# Binding a Basic, Aromatic Surface on a YdhG-like Domain

## The surface and the starting design

How does a small protein hold on to a surface that mixes exposed aromatic rings with a scatter of positive charges? The rings offer broad, greasy contact, while the arginines and lysines want acids or polar partners and repel other positive charges. A binder has to satisfy both at once. The target here is the YdhG-like domain-containing protein from Psychroflexus, and the binder is a 78-residue minibinder. Every structure and every outcome below is calculated, not measured at the bench, so whether any of these designs really binds is unknown.

Target sequence: MSNKTQPTKASVSDFLNQIENDTQKQDCIKLNHFFKKVSSKEPTLWGSVIIGYGDYHYKYKSGREGDWFQLGYSPRKAYTSLYVYHNTPENKKLLEKLGKFKMGKSCINIKYLEDIELSVLKEICLNSIQFLNETYTDE

Starting binder sequence: GEEDLAELEFKSARELVRYMRELARRLMARYSEDDPLTPAQAFYVGQAYSAADEMGDDEKTWARFQETARFLRRQLNQ

Co-folded model of the target and the binder:
Amino acid sequence: MSNKTQPTKASVSDFLNQIENDTQKQDCIKLNHFFKKVSSKEPTLWGSVIIGYGDYHYKYKSGREGDWFQLGYSPRKAYTSLYVYHNTPENKKLLEKLGKFKMGKSCINIKYLEDIELSVLKEICLNSIQFLNETYTDE
Amino acid sequence: GEEDLAELEFKSARELVRYMRELARRLMARYSEDDPLTPAQAFYVGQAYSAADEMGDDEKTWARFQETARFLRRQLNQ
Repeated sequence: MSNKTQPTKASVSDFLNQIENDTQKQDCIKLNHFFKKVSSKEPTLWGSVIIGYGDYHYKYKSGREGDWFQLGYSPRKAYTSLYVYHNTPENKKLLEKLGKFKMGKSCINIKYLEDIELSVLKEICLNSIQFLNETYTDE
Repeated sequence: GEEDLAELEFKSARELVRYMRELARRLMARYSEDDPLTPAQAFYVGQAYSAADEMGDDEKTWARFQETARFLRRQLNQ
């Protein structure tokens, strides 16, 4: 059975325009451009708060399966959450070079986009896409 | 169905956040490294644990918390 969280038809542009903090809004607009380039995918709004790029289908040994986005971000009240990290040796080393951030339960939390190195973020994102494509082949 | 958030009355946002964290804890207890949370489950568990840092009384915050609680309840009822 598939995961109930799915991409929506909601306008990502409208979502971004509703961000109240001007610095965060501009950071998210830059992130939209960044993720479009890295993923070669158009953004979609997942649930009410996640801007996601690409998708993959996972299937666990237990039989649980579903769809999720490959990369994404979510503007939060005090920070922006980046959903870009898969725990690999390469990505662990790259986190040491990323800049100023805090680890969340399933994300990387940044206050300002300028606090991190986009070239390092790009490497993390490319590694994560490759990991997902190698782990979850097309069925 | 029973997956929808029932009309739960909370005296405060703190009470709702505590509720979400308990749901997240119970959901995590069902899974392991060999059969881990799905990506969506992991996302909403993360939302529940970060909710205290983002408490507010605005409609968007409240809607996000209700979405999180609704999702977690639905997962536990499967």

The aromatic part of the site includes the target's Tyr58, Tyr60, Trp68 and Tyr83. The charged part includes its Arg64, Arg76, Lys77 and Lys105. The binder meets them mostly with helix 3 and the loop leading into it, helped by helix 4. Each mutant below is compared with the parent sequence, meaning the best design so far.

## The entry loop and helix 4

Tyr31 sits in the binder's loop before helix 3. What happens if Y31F removes its hydroxyl but keeps the ring?

Result: The mutation is predicted to be neutral, and the parent sequence stays. Tyr31 packs against the target's Arg64, and Phe31 does the same. The hydroxyl therefore seems dispensable, probably because the ring makes the contact.

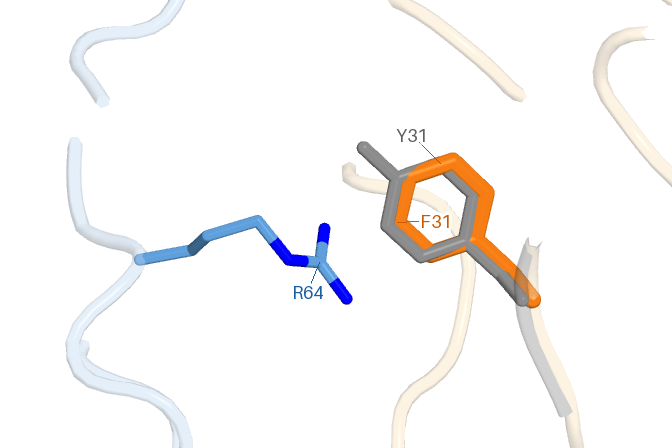
Close-up of Y31F with the target's Arg64; the old side chain is gray, the new one orange and the target's residues blue. The close-ups each come from a single predicted structure, whose polar contacts are dashed; the text follows the consensus of the predictions, so the two can differ.

Thr61 lies on helix 4, at the edge of the interface. Does T61W, a small side chain traded for a large aromatic one, change anything?

Result: This mutant is predicted to be harmless but no better, so the parent is kept. Thr61 makes only slight contact with the target's Lys77, whereas Trp61 lies against both Arg76 and Lys77. The extra contact brings no predicted gain, and the contacts do not say why.

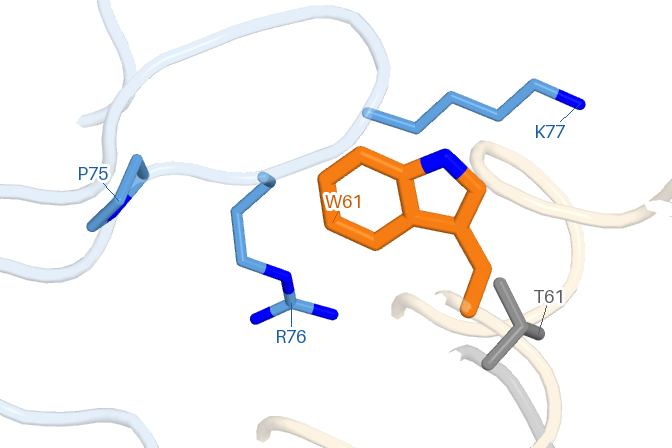
Close-up of T61W with the target's Pro75, Arg76 and Lys77.

Next come two mutations together: P36L in the entry loop and E67L on helix 4. Can leucine serve in both places?

Result: Predicted affinity decreases sharply, and the parent sequence remains. Pro36 packs on the target's Tyr60 and its backbone hydrogen-bonds to Arg64; Glu67 hydrogen-bonds to Ser48. The mutant has no reliable predicted placement on the target, so its own contacts cannot be read. The pair leaves open which change matters more.

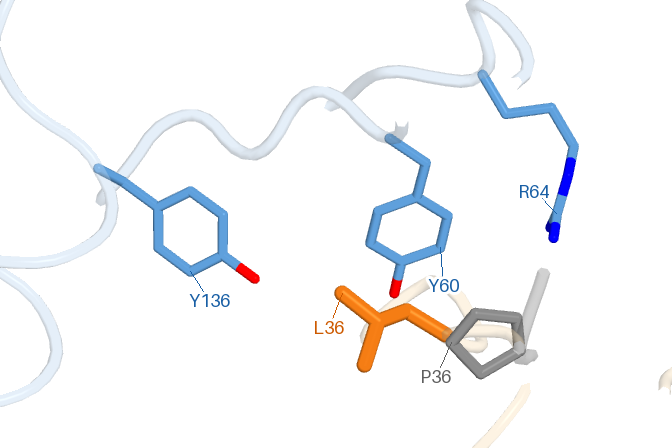
Close-up of P36L, laid onto the parent's pose, with the target's Tyr60, Arg64 and Tyr136.

Back in the entry loop, Y31D swaps a ring for an acid while L37W swaps an aliphatic side chain for a larger aromatic one. How does the loop take both?

Result: The mutant is far inferior by the score and is not carried forward. Tyr31 had its ring against the target's Arg64, and Leu37 gave a backbone hydrogen bond to Tyr60. Neither contact can be confirmed in the mutant. Loss of the ring at 31 may contribute, but the two mutations are not separated.

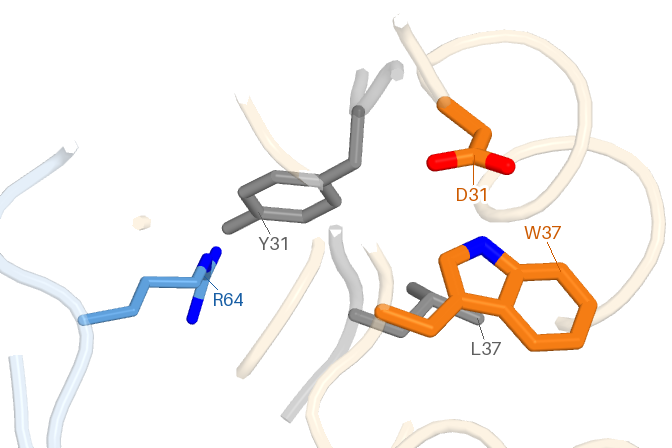
Close-up of L37W and Y31D with the target's Arg64.

Asp35 is an acid in the same loop. What does D35L do, replacing charge with a similarly sized greasy side chain?

Result: It is predicted to be strongly deleterious, so Asp35 stays. This residue forms a salt bridge with the target's Arg64, a hydrogen bond to Ser62 and a backbone hydrogen bond to Arg64. Leucine cannot supply the charge, which likely explains why the predicted binding arrangement is lost.

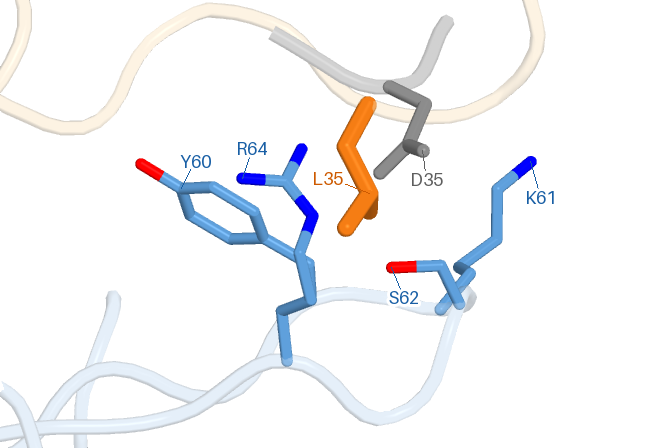
Close-up of D35L, laid onto the parent's pose, with the target's Tyr60, Lys61, Ser62 and Arg64.

## Helix 3 and the loops at its ends

G46K, on helix 3, and D58K, in the loop after it, both introduce a lysine. Is more positive charge welcome here?

Result: The mutant is plainly inferior by the score, and the parent sequence stands. Gly46 barely meets the target's Lys105, but Lys46 packs against it. Asp58 had a salt bridge with Lys77, and Lys58 has no steady contact. Like charges offer a plausible reason at both sites, though the shares are unknown.

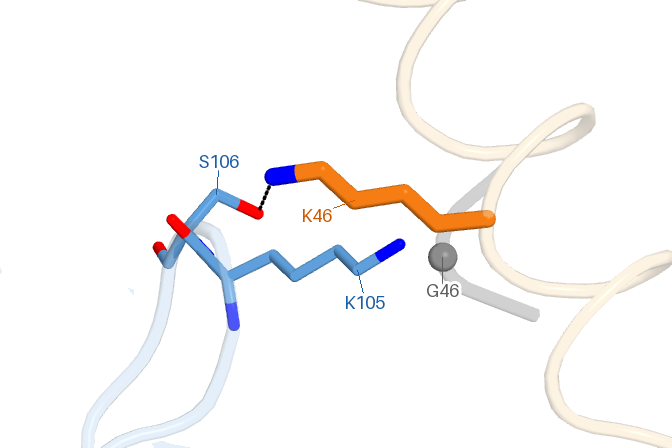
Close-up of G46K with the target's Lys105 and Ser106.

Thr38 ends the entry loop, just before helix 3. Would T38I, slightly larger and without the hydroxyl, do as well?

Result: No: this single mutation is predicted to be very harmful, and threonine is retained. Thr38 packs on the target's Tyr58, a contact isoleucine might be expected to keep. Its extra bulk may not fit, but the contacts alone do not settle the matter.

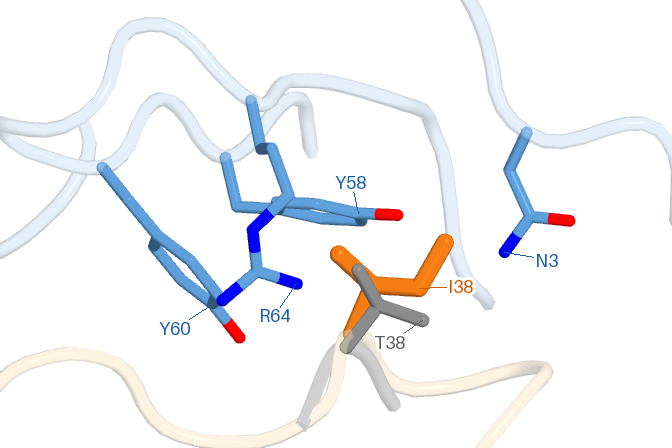
Close-up of T38I, laid onto the parent's pose, with the target's Asn3, Tyr58, Tyr60 and Arg64.

E54W, near the end of helix 3, and E67R, on helix 4, each remove an acid. Can an aromatic and a base stand in?

Result: Predicted affinity decreases by a large margin, leaving the parent unchanged. Glu54 packs on the target's Arg76 and Lys77 and forms a salt bridge with Arg76, while Glu67 hydrogen-bonds to Ser48. Losing the acid opposite Arg76 is a likely factor, but the pair does not isolate it.

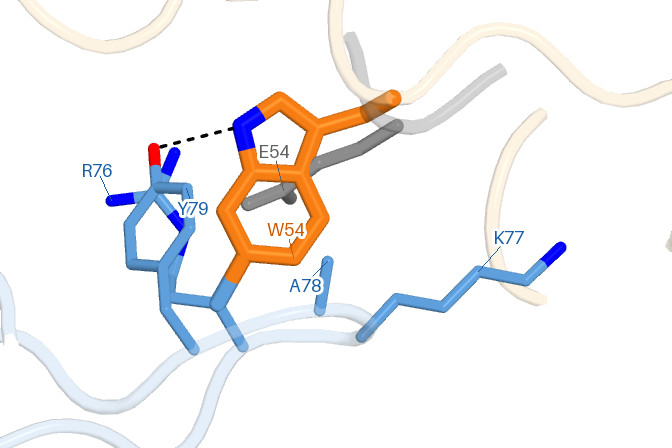
Close-up of E54W with the target's Arg76, Lys77, Ala78 and Tyr79.

S32D and M55E put new acids into the loops before and after helix 3. Does a basic target reward them?

Result: The double mutant is predicted to be severely deleterious, and neither acid is kept. Ser32 has no steady contact with the target, and Met55 only grazes its Lys77. These contacts do not explain so large a loss.

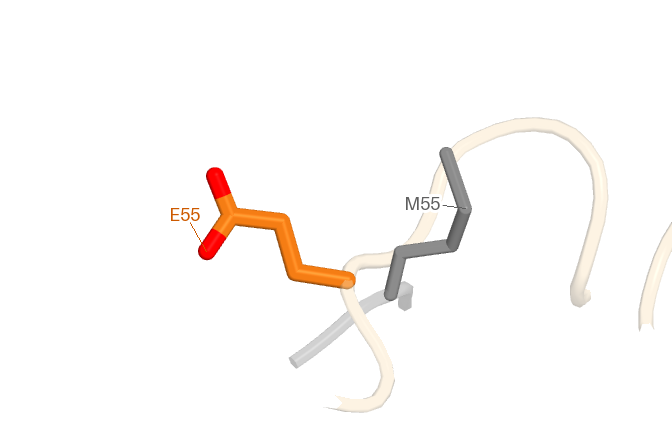
Close-up of M55E, laid onto the parent's pose, with no target residue near enough to be drawn.

Position 36 returns on its own: P36Q. Can a flexible polar side chain replace the proline?

Result: The mutant is far inferior by the score, and Pro36 stays. The parent's packing on the target's Tyr60 and backbone bond to Arg64 are no longer reliably predicted. Glutamine, like the leucine tried earlier, lacks proline's rigid ring, which may hold this loop in shape.

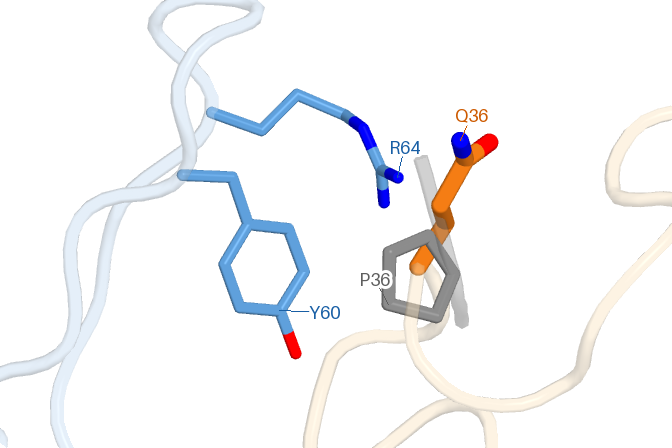
Close-up of P36Q, laid onto the parent's pose, with the target's Tyr60 and Arg64.

P39W and A42K enlarge two small residues in the first turns of helix 3. Is there room?

Result: The change is predicted to be strongly harmful, so both small residues remain. Pro39 packs between the target's Tyr58 and Trp68, and Ala42 lightly touches Ser106. Crowding is a reasonable inference, but the blame cannot be divided.

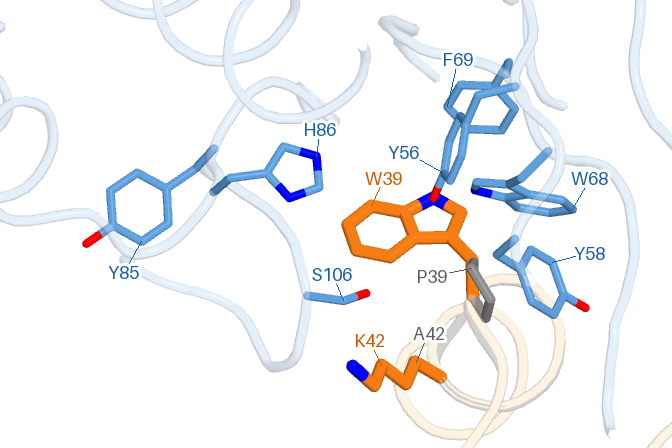
Close-up of P39W and A42K, laid onto the parent's pose, with target residues including Tyr58, Trp68 and Ser106.

## Across helix 3

E3Y, on helix 1, is paired with S50A, on helix 3. How much does the serine's hydroxyl matter?

Result: The pair is predicted to be neutral, and the parent sequence is kept. Residue 3 has no steady target contact before or after. Ser50 hydrogen-bonds to the target's Arg76, while Ala50 merely brushes Arg76 and Tyr79. That hydrogen bond seems to add little, unless E3Y offsets its loss.

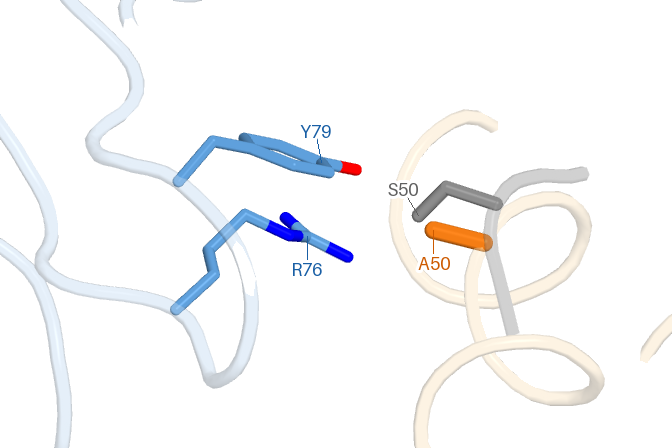
Close-up of S50A with the target's Arg76 and Tyr79.

A40K lengthens and charges a small residue of helix 3, and Y44V trims an aromatic one a turn later. What follows?

Result: Predicted affinity decreases greatly, and the parent remains in place. Ala40 packs on the target's Trp68; Tyr44 has no steady contact. Lysine at 40 may suffer from the target's nearby Lys4, although the effect of Y44V is not separated.

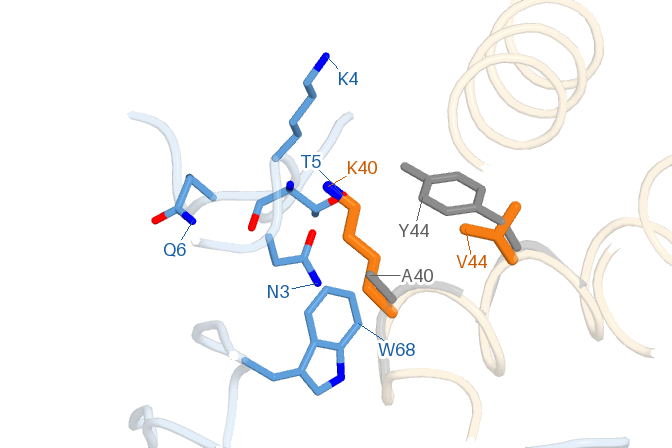
Close-up of A40K and Y44V, laid onto the parent's pose, with the target's Asn3, Lys4, Thr5, Gln6 and Trp68.

L37V shortens a side chain in the entry loop, and M55Q makes one polar in the loop after helix 3. Are such modest changes tolerated?

Result: The mutant is predicted to be very harmful and is dropped. Leu37 is seen giving a backbone hydrogen bond to the target's Tyr60, which valine could in principle also offer, and Met55 hardly meets Lys77. The contacts leave the size of the loss unexplained.

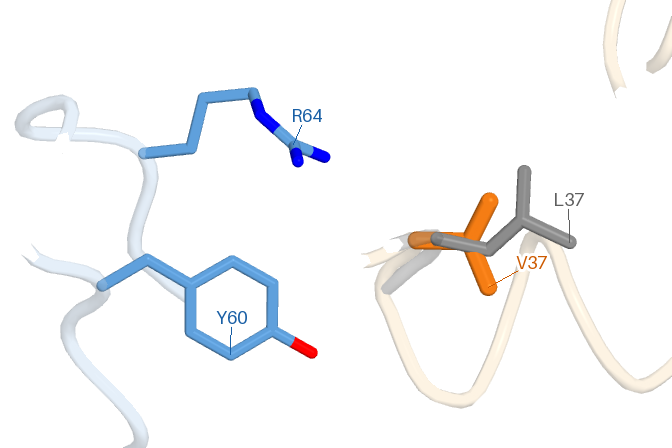
Close-up of L37V, laid onto the parent's pose, with the target's Tyr60 and Arg64.

E54K reverses a charge on helix 3, while F71Y adds a hydroxyl on helix 4. Which way does the balance go?

Result: The mutant is far inferior by the score, and Glu54 is retained. The parent's Glu54 has its salt bridge with the target's Arg76; Phe71 only skims Asn3 and Thr5. A lysine facing Arg76 would probably be repelled, but F71Y could also contribute.

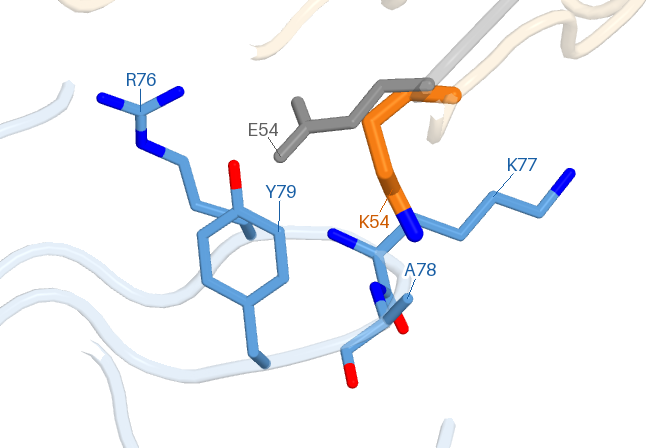
Close-up of E54K with the target's Arg76, Lys77, Ala78 and Tyr79.

## Helix 3 and its neighbour helix 2

Q47I and S50Q change two neighbouring positions on helix 3, one becoming greasy and the other longer and polar. What does the exchange do?

Result: The mutant is superior by the score and becomes the new parent sequence. Both old residues hydrogen-bond to the target's Arg76. Ile47 only touches it, but Gln50 packs on Tyr79 and hydrogen-bonds to it. Glutamine's longer reach may help, though the two mutations are not tested apart.

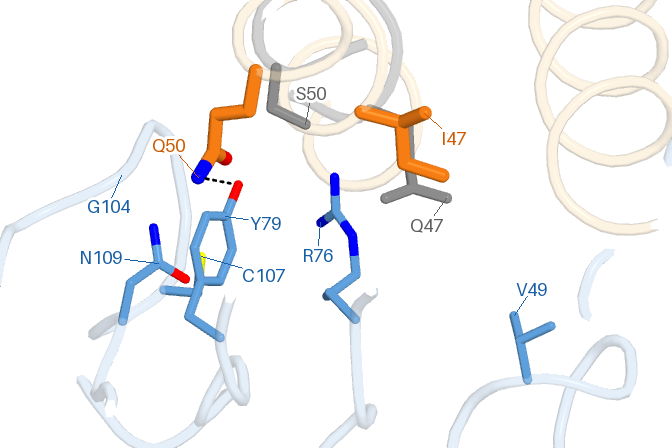
Close-up of S50Q and Q47I with target residues including Arg76, Tyr79 and Asn109.

On this new parent, M28E places an acid on helix 2 and I47S returns a polar side chain to helix 3. Does more polarity pay?

Result: Predicted affinity increases again, and both mutations are carried forward. Met28 packs on the target's Lys105, whereas Glu28 forms a salt bridge with it. Ile47 barely reaches Arg76, but Ser47 hydrogen-bonds to it. Both changes suit basic partners, and their shares cannot be told apart.

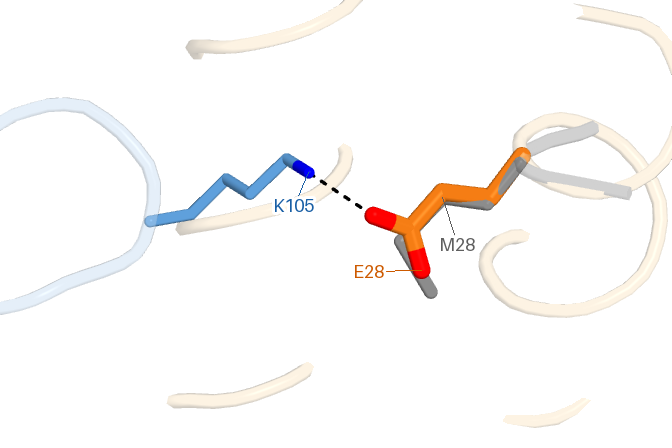
Close-up of M28E with the target's Lys105.

Position 40 comes back, now alone, as A40E. What does a longer, acidic side chain do there?

Result: The mutation is predicted to be beneficial and joins the parent sequence. Ala40 packs on the target's Thr5 and Trp68. Glu40 keeps both, adds Asn3 and Lys4, and its side chain hydrogen-bonds to Thr5 and to the backbone of Lys4 and Thr5. Length and polarity probably matter. The hydrogen bond from Glu67 to Ser48 disappears, evidently at no net cost.

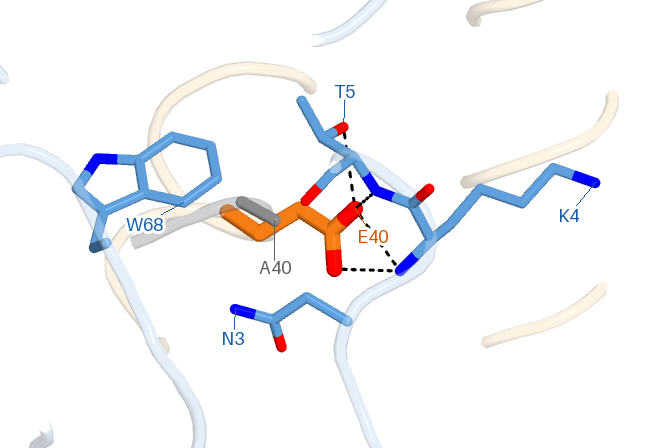
Close-up of A40E with the target's Asn3, Lys4, Thr5 and Trp68.

E40A undoes that change, while F43E puts an acid in place of a ring on helix 3. Can the new acid compensate?

Result: The mutant is predicted to be strongly deleterious, and the parent sequence is unchanged. Ala40 keeps only Trp68. Glu43 still packs on the target's Ile50 and Tyr83, and gains a salt bridge with Arg76. The loss exceeds the plain gain that A40E brought, so F43E is probably harmful too, perhaps because a charge sits poorly among greasy neighbours.

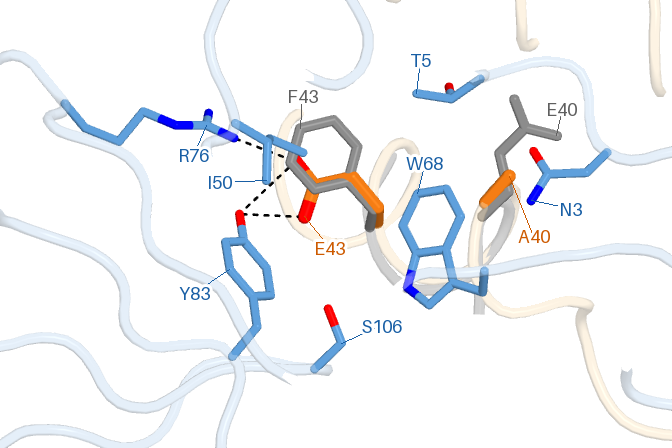
Close-up of F43E and E40A with target residues including Asn3, Thr5, Ile50, Trp68, Arg76 and Tyr83.

The overall best is therefore the parent carrying M28E, A40E, Q47S and S50Q relative to the start, with a large predicted improvement over it.

Final binder sequence: GEEDLAELEFKSARELVRYMRELARRLEARYSEDDPLTPEQAFYVGSAYQAADEMGDDEKTWARFQETARFLRRQLNQ

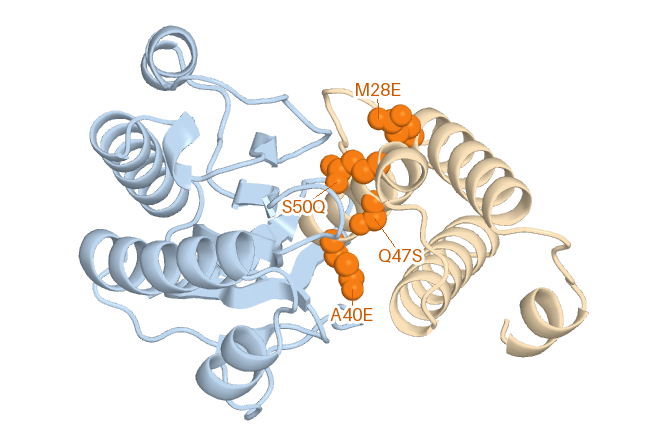
The whole final complex, with the target pale blue, the binder pale orange and the side chains that differ from the start shown as orange spheres.

## What this target wants from a binder

The predictions favor an entry loop left largely alone. Asp35 supplies the acid for the target's Arg64, Pro36 tolerates neither replacement tried, and Thr38 does not accept isoleucine. Position 31 wants an aromatic ring, with or without a hydroxyl. Leu37 and Pro39 look sensitive as well, but they were only changed alongside other residues.

On helix 3, position 40 favors glutamate, which reaches the target's Asn3, Lys4 and Thr5 while staying against Trp68. Phe43 appears best left greasy beside Ile50 and Tyr83. Polar side chains suit positions 47 and 50, near Arg76 and Tyr79, although the gains there came from paired mutations. Acids at 28, 54 and 58 match Lys105, Arg76 and Lys77, again with credit shared.

What to avoid is added positive charge facing these basic residues, and bulk forced into the tight start of helix 3. More contact is not enough in itself: Trp61 gains contact without benefit, and Glu43 gains a salt bridge in a mutant that fares far worse. Met55 calls for caution too, since both mutants that alter it lose heavily for reasons the contacts do not show.